Mutating a minibinder against an RpiR family regulator

The target is an RpiR family transcriptional regulator from Erysipelotrichaceae, possibly just one domain of it.

Target sequence: MDFLTRLSLTTSWTDTEKTVVDHILADPESILTTSLKELAKTCFVSTSTIYRLLSKLELEGFSSLQNEISRSLLHRENATSSVDKNYPFSQMQTHYEILSQLKTDYEETLNTQKNLFDLYSLYEAAKAMHNASTIDLYTTAGNLGFFKNFQFQLREIGVNVHMVENDYEQMLMASSSGPDHLAIVLTMEGRGMLLHNLAGALEKSGTPVLLMSSSTYKSEFKNVKAHILIGHDEHHYRKISSFATRLSILYILDVLYAVYFQTDYEENLNKKFLYYHRLNPSIED

Starting binder, 89 residues: MKKMTPSQALSSMRFLLEIWIQHADKASDSSSDSSSDSSSDSSEDSEEIRKIVKKEFEELVKEVKKDNPDDEDAQEFVKKLVDQMKKGE

Predicted structure:
């Protein structure tokens, strides 16, 4: 039973305490953005009344009240929504419930991402990848692993793909690129100076860009050949993990690989078989 | 720019045809719209996409014919795809 429901069922309030409780129940979200003093003023009660209320609720302070209300609102959103992307599991869930909730979250995430795809943007992305002699991958720390896997997959079909990890080497790679390169840039919100500096370097180099970002990112990149939107706006600093965002990124990269593979299906298949045979000549012919 | 093989060009043409068909449905739905919604931009966006796609498709048709005058299989596929696009007009 969530906090707001427990609060609504309790009947042991004085008249002044009940005034505060009724205000909280009428508009619980407003409590998250106010102070104890402002709440007392709004309810026409003393701050002592608020402290007495907190003591009766066994809360150590006003921030504890705000946390309980926030947790209760989140719980109610989960009851009307199938998944809370910021808190995909809780301390008291069974392990079997965790399996079920993450599966449901993944299903919703894939459906959302599928609907964000635009076939013309995918065509432009595949065309840009085909036209490039070299593909250069740019991202920040949390996404490097996805790009390492993408680089490996493309190398298996003979695509020249470069990736470096630190900011200085990314700037050097961008500055030494040119019109025969394709820069694939992966960012959610574009935080920090790296993305700003990369945009400048790639513009000066004349390098075409394939951008992967959230819909809220206001891009500084020029010469963008395609923009693939990454679904799901998980809160960056108020979440356990980026489960949905990571799945969306993997799905996009697999789609890009598959669509690119299909542009020259038989040749790409032959390359993959040939390279596998060269690596494993003693296994089979 | 890398020169496209006939196979690569035909794959691109099939992709463009798929986009053409997708946006024909959106344009058709919008033309039957009796509401005064502000989403008329999506209808106009579909028509603009169809114009761009048709232009790129026609450019690929010319390139395949020019670069592969003796490739009868490629030209037969091109004719098939062109006929499909005309049916969608």
């Amino acid at each position: 039973m969530d906090f707001l429901t427990r609060l609504s069922l309790t009947t042991s309030w004085t008249d002044t305490e009940k005034t505060v409780v009724d205000h909280i129940l009428a508009d619980p979200e407003s409590i998250l953005t106010t102070s104890l003093k402002e709440l007392a003023k709004t309810c026409f009660v003393s701050t002592s009344t608020i402290y007495r209320l907190l003591s009766k609720l066994e809360l150590e302070g006003f921030s504890s009240l705000q946390n309980e209300i926030s947790r209760s609102l989140l719980h109610r959103e989960n009851a009307t929504s199938s998944v809370d992307k910021n808190y995909p599991f809780s301390q008291m869930q069974t392990h079997y419930e965790i399996l079920s909730q993450l599966k449901t979250d993944y299903e919703e995430t894939l459906n959302t991402q599928k609907n964000l795809f635009d076939l013309y943007s995918l065509y432009e992305a595949a065309k840009a990848m085909h036209n490039a002699s070299t593909i250069d991958l740019y991202t920040t720390a949390g996404n490097l692993g996805f790009f390492k896997n993408f680089q490996f997959q493309l190398r298996e079909i003979g695509v020249n793909v470069h990736m470096v990890e630190n900011d200085y080497e990314q700037m050097l790679m961008a500055s030494s690129s040119g019109p025969d390169h394709l820069a694939i840039v992966l960012t959610m919100e574009g935080r920090g100076m790296l993305l700003h500096n990369l945009a400048g370097a790639l513009e000066k180099s004349g390098t075409p860009v394939l951008l992967m970002s959230s819909s809220t990112y206001k891009s500084e990149f020029k010469n963008v050949k395609a923009h693939i939107l990454i679904g799901h706006d998980e809160h960056h600093y108020r979440k356990i993990s980026s489960f949905a965002t990571r799945l969306s990124i993997l799905y996009i990269l697999d789609v890009l690989y598959a669509v690119y593979f299909q542009t020259d299906y038989e040749e790409n298949l032959n390359k993959k078989f040939l390279y596998y045979h060269r690596l494993n000549p003693s296994i089979e012919d | 720019m890398k020169k496209m093989t006939p196979s690569q060009a035909l794959s691109s043409m099939r992709f463009l045809l798929e986009i053409w068909i997708q946006h024909a449905d959106k344009a058709s739905d919008s033309s039957s719209d009796s509401s005064s919604d502000s989403s008329s931009d999506s209808s106009e966006d579909s028509e603009e996409i169809r114009k761009i796609v048709k232009k790129e498709f026609e450019e690929l048709v010319k390139e395949v014919k020019k670069d592969n005058p003796d490739d009868e299989d490629a030209q037969e596929f091109v004719k098939k795809l062109v006929d499909q696009m005309k049916k969608g007009e």

All structures and binding effects here are computed by structure prediction, so they are presumably fair guesses, but none is a measurement.

Round 1. Does mutating the binder's serine 11 to threonine and serine 12 to phenylalanine weaken or strengthen binding?

Prediction: Strengthens. In helix 1, Ser12 only grazed the target's Tyr123, whereas Phe12 lies against Tyr123, Ala126, Lys127, His130 and Thr263. Thr11 trades a hydrogen bond to the backbone of target Gln262 for packing, and the binder shifts. The ring plausibly fills an underused surface, though neither mutation is tested alone. This becomes the parent, the best design so far and the base for further mutations.

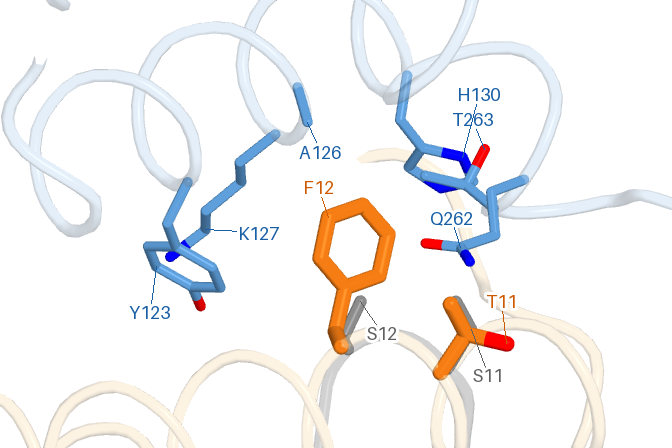
Serine 11 to threonine and serine 12 to phenylalanine near target Tyr123, His130 and Thr263, with old side chains gray, new ones orange and target residues blue. Throughout, dashed lines are the polar contacts of just the one model drawn; the description keeps to bonds found in a majority of the models.

Round 2. Suppose phenylalanine 15 went to valine and glutamate 18 to glutamine. Would the binder be poorer than its parent?

Prediction: Yes, poorer. Phe15 reached the target's Leu119, Leu122, Tyr123 and Val259, but the smaller valine keeps only Tyr123. Gln18 loses glutamate's contact with Leu119, and the binder moves. Thinner hydrophobic packing is the likely cost, and the parent stays.

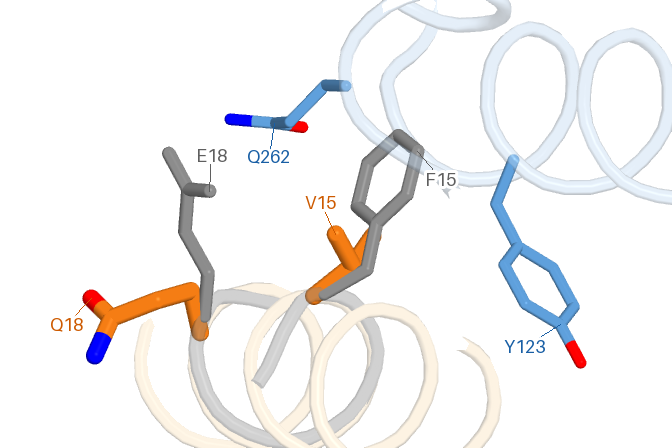
Phenylalanine 15 to valine and glutamate 18 to glutamine near target Tyr123 and Gln262, with the old binder overlaid on the new pose.

Round 3. True or false: phenylalanine 12 to lysine with glutamate 56 to leucine would boost affinity.

Prediction: False; affinity falls sharply, and no reliable placement is found. The pair removes both the Phe12 ring and the helix 2 carboxylate that hydrogen-bonded to target Tyr120 and Tyr123 and formed a salt bridge with Lys127. Either loss could matter.

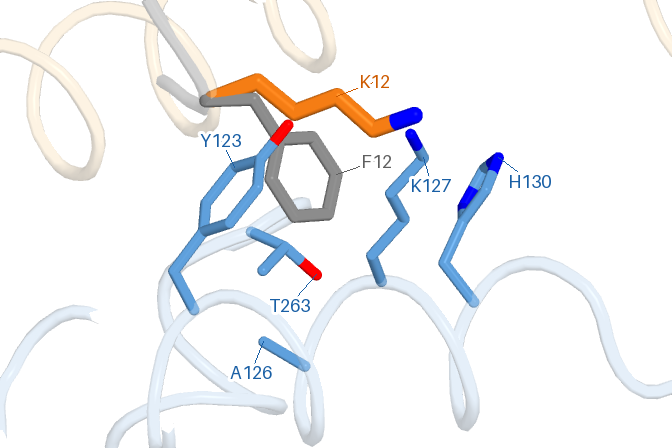
Phenylalanine 12 to lysine, overlaid on the parent's pose near target Tyr123, Lys127 and His130.

Round 4. State whether combining lysine 2 to arginine, leucine 16 to asparagine and glutamate 56 to proline is favourable or unfavourable for binding.

Prediction: Strongly unfavourable, with no convincing docked arrangement. In the parent, Lys2 in the opening loop touches target His130 and Asn131, and Leu16 touches Tyr123. Proline removes the charge at 56 and tends to disrupt helices, making it a suspect, though the effects cannot be separated.

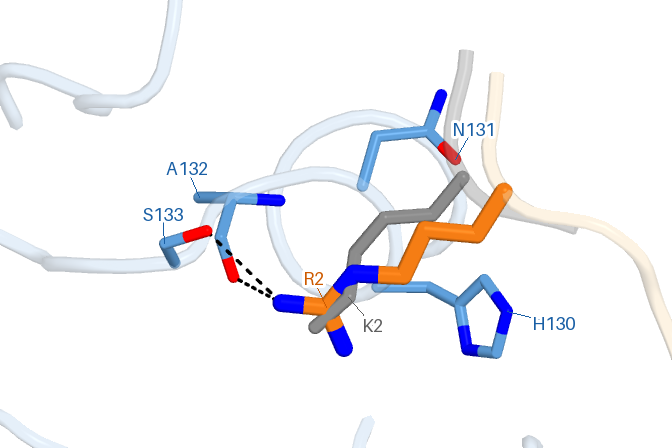
Lysine 2 to arginine near target His130 and Asn131.

Round 5. Do lysine 2 to arginine, methionine 4 to tyrosine and glutamate 56 to arginine weaken or strengthen binding?

Prediction: They weaken it greatly. Arg56 puts a positive charge beside the target's Lys127, probably replacing attraction with repulsion. Tyr4 touches target His130 as methionine did, but Arg2 loses that contact, and the displaced binder's Phe15 leaves target Leu119.

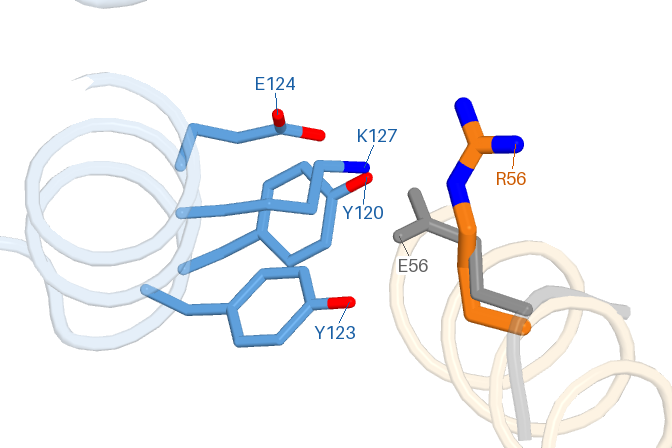
Glutamate 56 to arginine among target Tyr120, Tyr123, Glu124 and Lys127.

Round 6. Suppose lysine 2 went to histidine, phenylalanine 15 to tyrosine and isoleucine 19 to tryptophan. Would binding suffer?

Prediction: Yes, it is poorer. The binder shifts, with His2 hydrogen-bonding to target Asn131 and Ser133, and Tyr15 to Gln262 and the Val259 backbone. However, Tyr15 leaves the target's Leu119 and Leu122, and Trp19 loses isoleucine's contact with Tyr123. The new polar bonds apparently do not repay the lost packing.

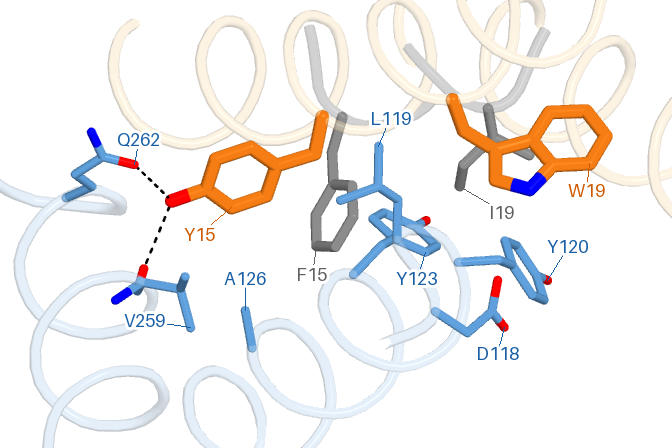
Phenylalanine 15 to tyrosine and isoleucine 19 to tryptophan near target Leu119, Tyr123 and Gln262, with the old binder overlaid on the new pose.

Round 7. True or false: lysine 3 to tyrosine, glutamine 8 to glutamate and glutamate 56 to lysine would raise affinity.

Prediction: False; it drops steeply, and the binder's position becomes uncertain. Lys3 only brushed target His130, but Gln8 hydrogen-bonded to Asp264. In the parent's arrangement, Glu8 would face that acid and Lys56 would face target Lys127, suggesting two repulsions.

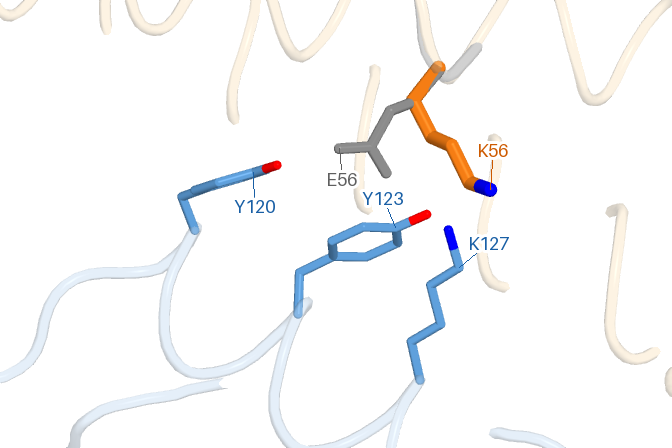
Glutamate 56 to lysine, overlaid on the parent's pose near target Tyr120, Tyr123 and Lys127.

Round 8. Is leucine 16 to arginine favourable or unfavourable for binding?

Prediction: Strongly unfavourable. Leu16 rested on the target's Tyr123, and with arginine no trustworthy complex emerges. A long, charged side chain may fit badly here, near target Lys127, but there are no new contacts to confirm this.

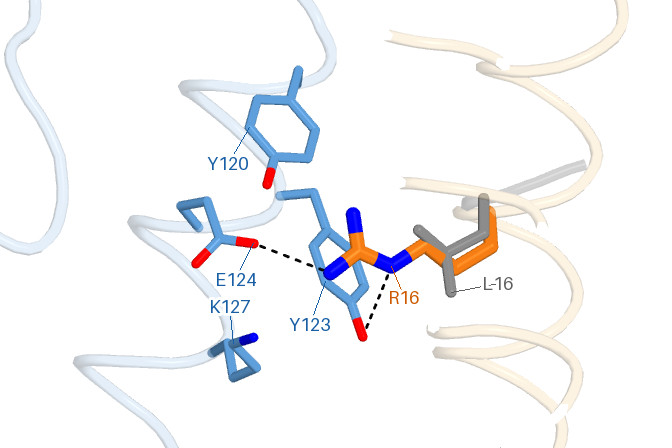
Leucine 16 to arginine near target Tyr123, Glu124 and Lys127.

Round 9. Does histidine 23 to arginine weaken or strengthen binding?

Prediction: Strengthens. His23, late in helix 1, made no lasting contact, whereas the longer, positive arginine forms a salt bridge with the target's Asp118, the probable source of the gain. The binder's Ile49 also meets target Tyr120. This is the new parent.

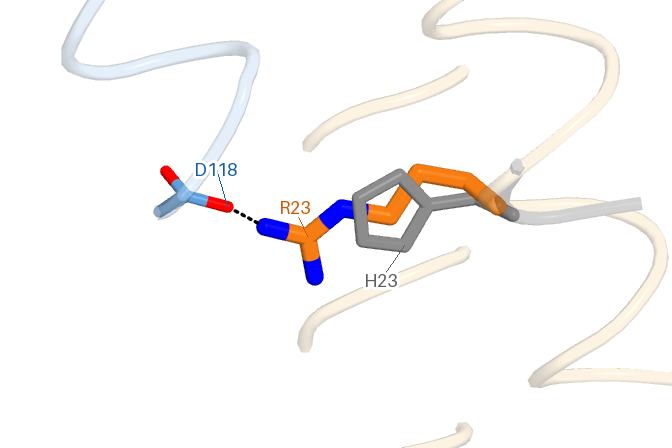
Histidine 23 to arginine near target Asp118, with the old binder overlaid on the new pose.

Round 10. Suppose phenylalanine 15 went to tyrosine and glutamate 56 to methionine. Would this be a poorer binder?

Prediction: Yes, much poorer. The binder shifts, and Tyr15 again gives up target Leu119 and Leu122 while hydrogen-bonding to Val259 and Gln262. Met56 still touches target Tyr123 but loses the hydrogen bonds and salt bridge. Each site seems to receive the chemistry that suits the other.

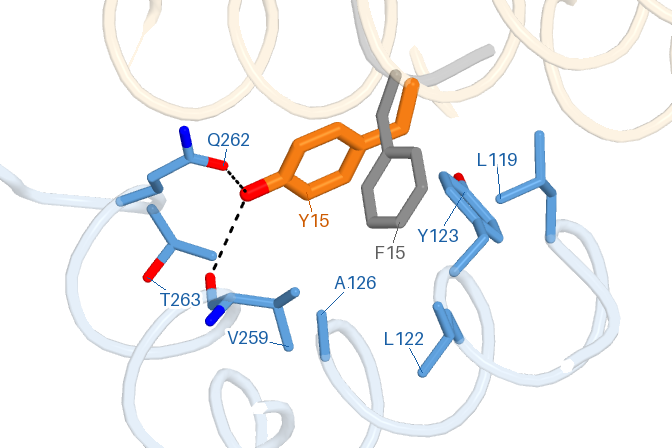
Phenylalanine 15 to tyrosine among target Leu119, Leu122, Val259 and Gln262.

Round 11. True or false: threonine 5 to arginine, glutamate 56 to aspartate and phenylalanine 77 to glutamine would boost affinity.

Prediction: True, affinity rises. Thr5 had no stable contact, while Arg5 forms a salt bridge with target Asp264 and lies against Glu267. The shorter Asp56 loses the hydrogen bond to target Tyr120 but keeps the one to Tyr123 and the Lys127 bridge. Neither residue at 77, in helix 3, engages the target. The added charge pair is a plausible cause, but is not isolated. All three mutations pass into the new parent.

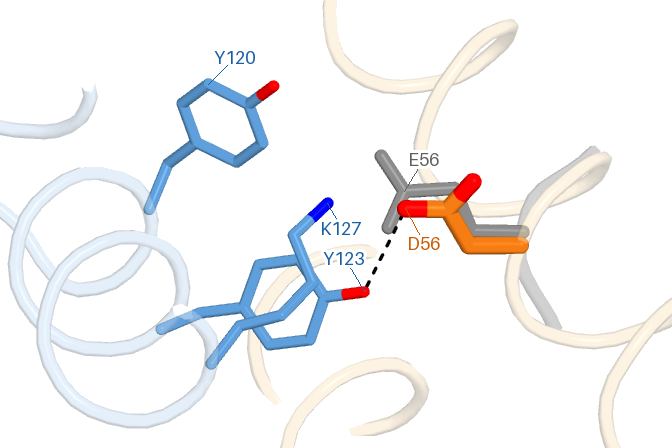
Glutamate 56 to aspartate near target Tyr120, Tyr123 and Lys127.

Round 12. State whether glutamate 18 to lysine, glutamine 22 to glutamate and isoleucine 49 to methionine together are favourable or unfavourable.

Prediction: Strongly unfavourable. Lys18 loses touch with target Leu119, while Glu22 and Met49 keep their predecessors' contacts with Leu119 and Tyr120. The binder's Lys2 also loses its backbone hydrogen bonds to target His130 and Asn131. These changes do not clearly explain so large a drop.

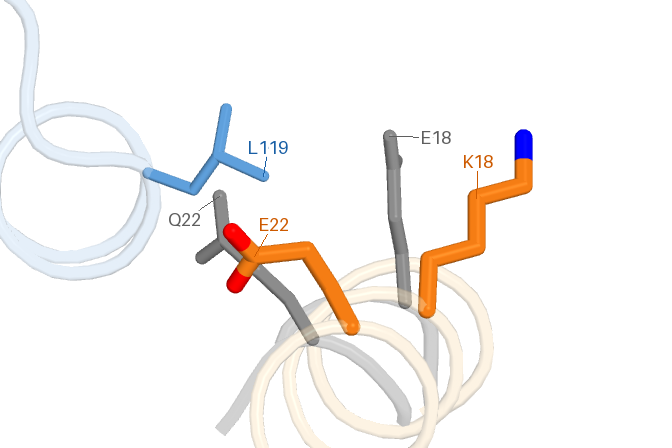
Glutamate 18 to lysine and glutamine 22 to glutamate beside target Leu119.

Round 13. Does arginine 23 to tryptophan weaken or strengthen binding?

Prediction: Weakens. The bridge to target Asp118 vanishes, tryptophan finds no partner, and the binder's Ile19 loses target Tyr120. Together with round 9, this suggests that position 23 needs positive charge more than bulk.

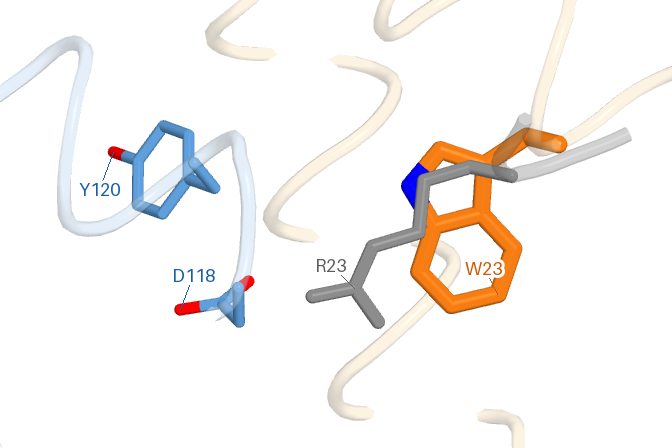
Arginine 23 to tryptophan near target Asp118 and Tyr120.

Round 14. Suppose serine 7 went to threonine, valine 53 to leucine and aspartate 56 to tyrosine. Would the binder be poorer?

Prediction: Yes, far poorer. Position 7 stays marginal and Leu53 keeps valine's contact with target Tyr120. Tyr56 leans on target Tyr123 but lacks the hydrogen bond and salt bridge, and the binder's Phe15 slides from target Leu119 and Leu122 toward Gln262 and Thr263. Losing the acid is again the likeliest cause.

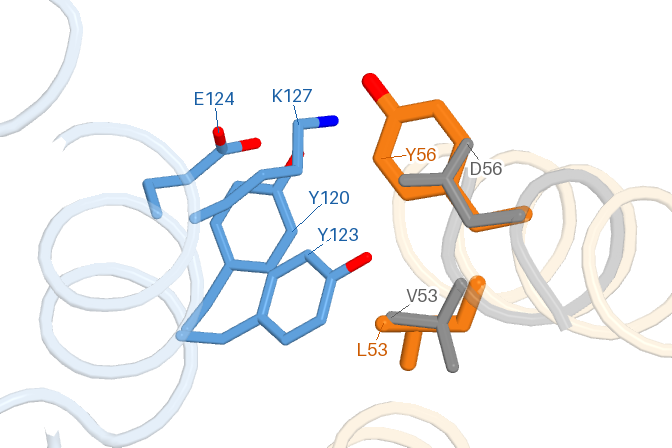
Valine 53 to leucine and aspartate 56 to tyrosine near target Tyr120, Tyr123 and Lys127.

Round 15. True or false: serine 7 to alanine with threonine 11 to serine would boost affinity.

Prediction: False; affinity stays about level, and the parent is kept. Ala7, like serine, hardly reaches the target. Ser11 regains its hydrogen bond to the backbone of target Gln262, while the binder's Phe15 loses Leu119. This tolerance hints that Phe12 supplied the gain in round 1.

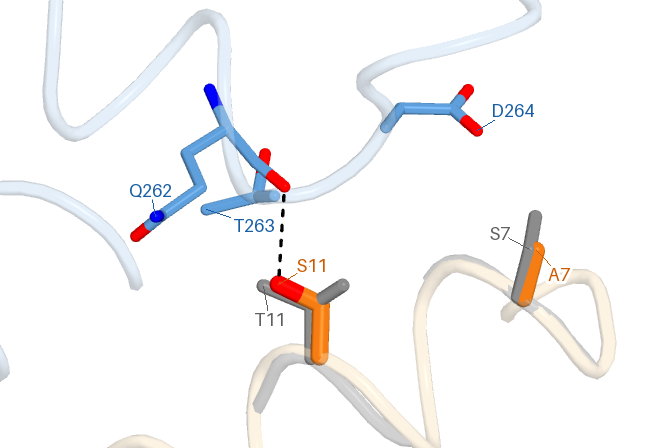
Serine 7 to alanine and threonine 11 to serine near target Gln262, Thr263 and Asp264, with the old binder overlaid on the new pose.

Round 16. Is leucine 16 to glycine favourable or unfavourable for binding?

Prediction: Neither; it looks neutral. Gly16 only skims target Tyr123, but the binder shifts and its Val53 meets that ring, perhaps compensating, although Phe15 and Gln22 leave target Leu119. Arginine's effect in round 8 therefore probably came from what it added, more than from losing leucine.

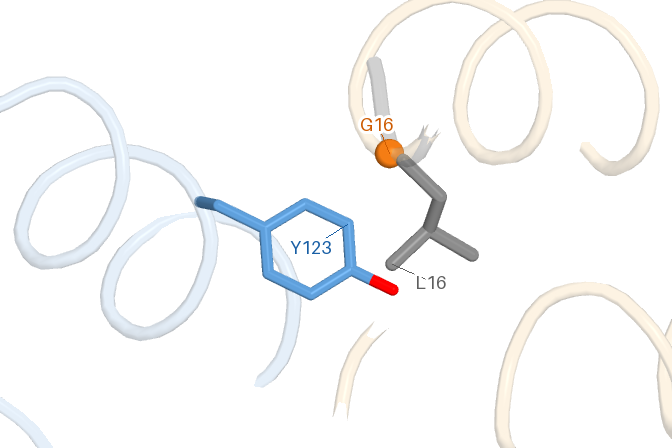
Leucine 16 to glycine beside target Tyr123, with the old binder overlaid on the new pose.

Round 17. Does leucine 16 to glutamine weaken or strengthen binding?

Prediction: Neither; it holds steady. Gln16 keeps the packing against target Tyr123 and adds a hydrogen bond to it. The binder's Val53 gains that ring too, while Phe15 loses target Val259. An uncharged polar residue seems acceptable here, and the parent stands.

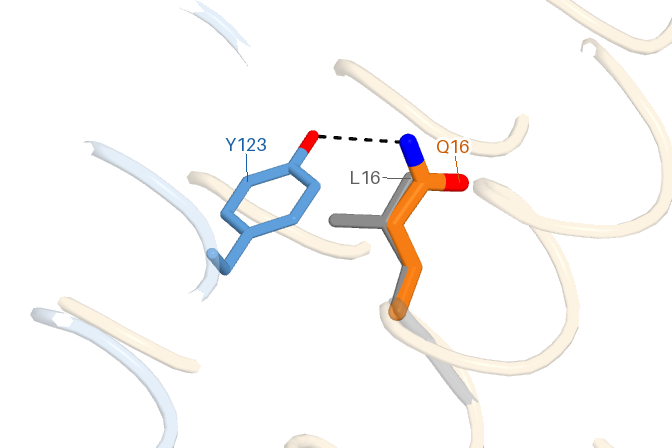
Leucine 16 to glutamine beside target Tyr123, with the old binder overlaid on the new pose.

The best design comes from round 11 and carries Arg5, Thr11, Phe12, Arg23, Asp56 and Gln77. It is predicted to bind far better than the start, with a confidently modelled interface.

Final sequence: MKKMRPSQALTFMRFLLEIWIQRADKASDSSSDSSSDSSSDSSEDSEEIRKIVKKDFEELVKEVKKDNPDDEDAQEQVKKLVDQMKKGE

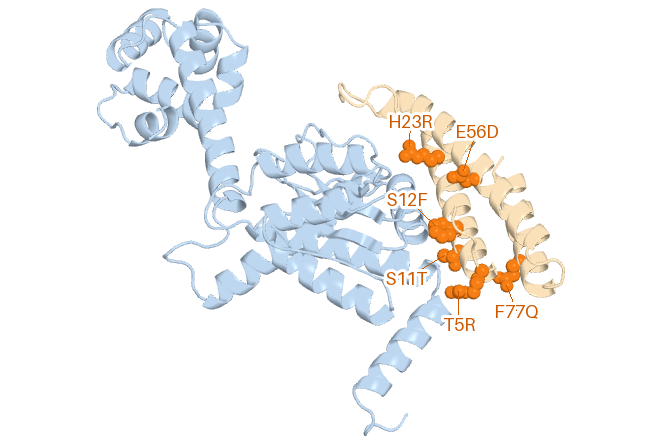
The final complex, with the target pale blue, the binder pale orange and side chains that differ from the start as orange spheres.

The predictions favour a hydrophobic core on helix 1. The binder's Phe12 spans the target from Tyr123 to His130, Phe15 covers Leu119, Leu122, Tyr123 and Val259, and Ile19 covers Leu119, Tyr120 and Tyr123. Glu18 and Gln22 flank target Leu119, while Ile49, Ile52 and Val53 on helix 2 surround Tyr120.

Around that core, they favour matched polar partners: arginine at 23 for target Asp118, arginine at 5 and glutamine at 8 for Asp264, and aspartate or glutamate at 56 for Lys127 and Tyr123. The opening loop adds backbone hydrogen bonds to target His130 and Asn131.

Small residues appear interchangeable at binder positions 7 and 11, and 16 accepts leucine, glycine or glutamine. The predictions argue against arginine at 16 and tryptophan at 23, each tested alone. They also disfavour replacing Phe12, Phe15 or Glu18, and especially removing the acid at 56, though those changes were only tested alongside others.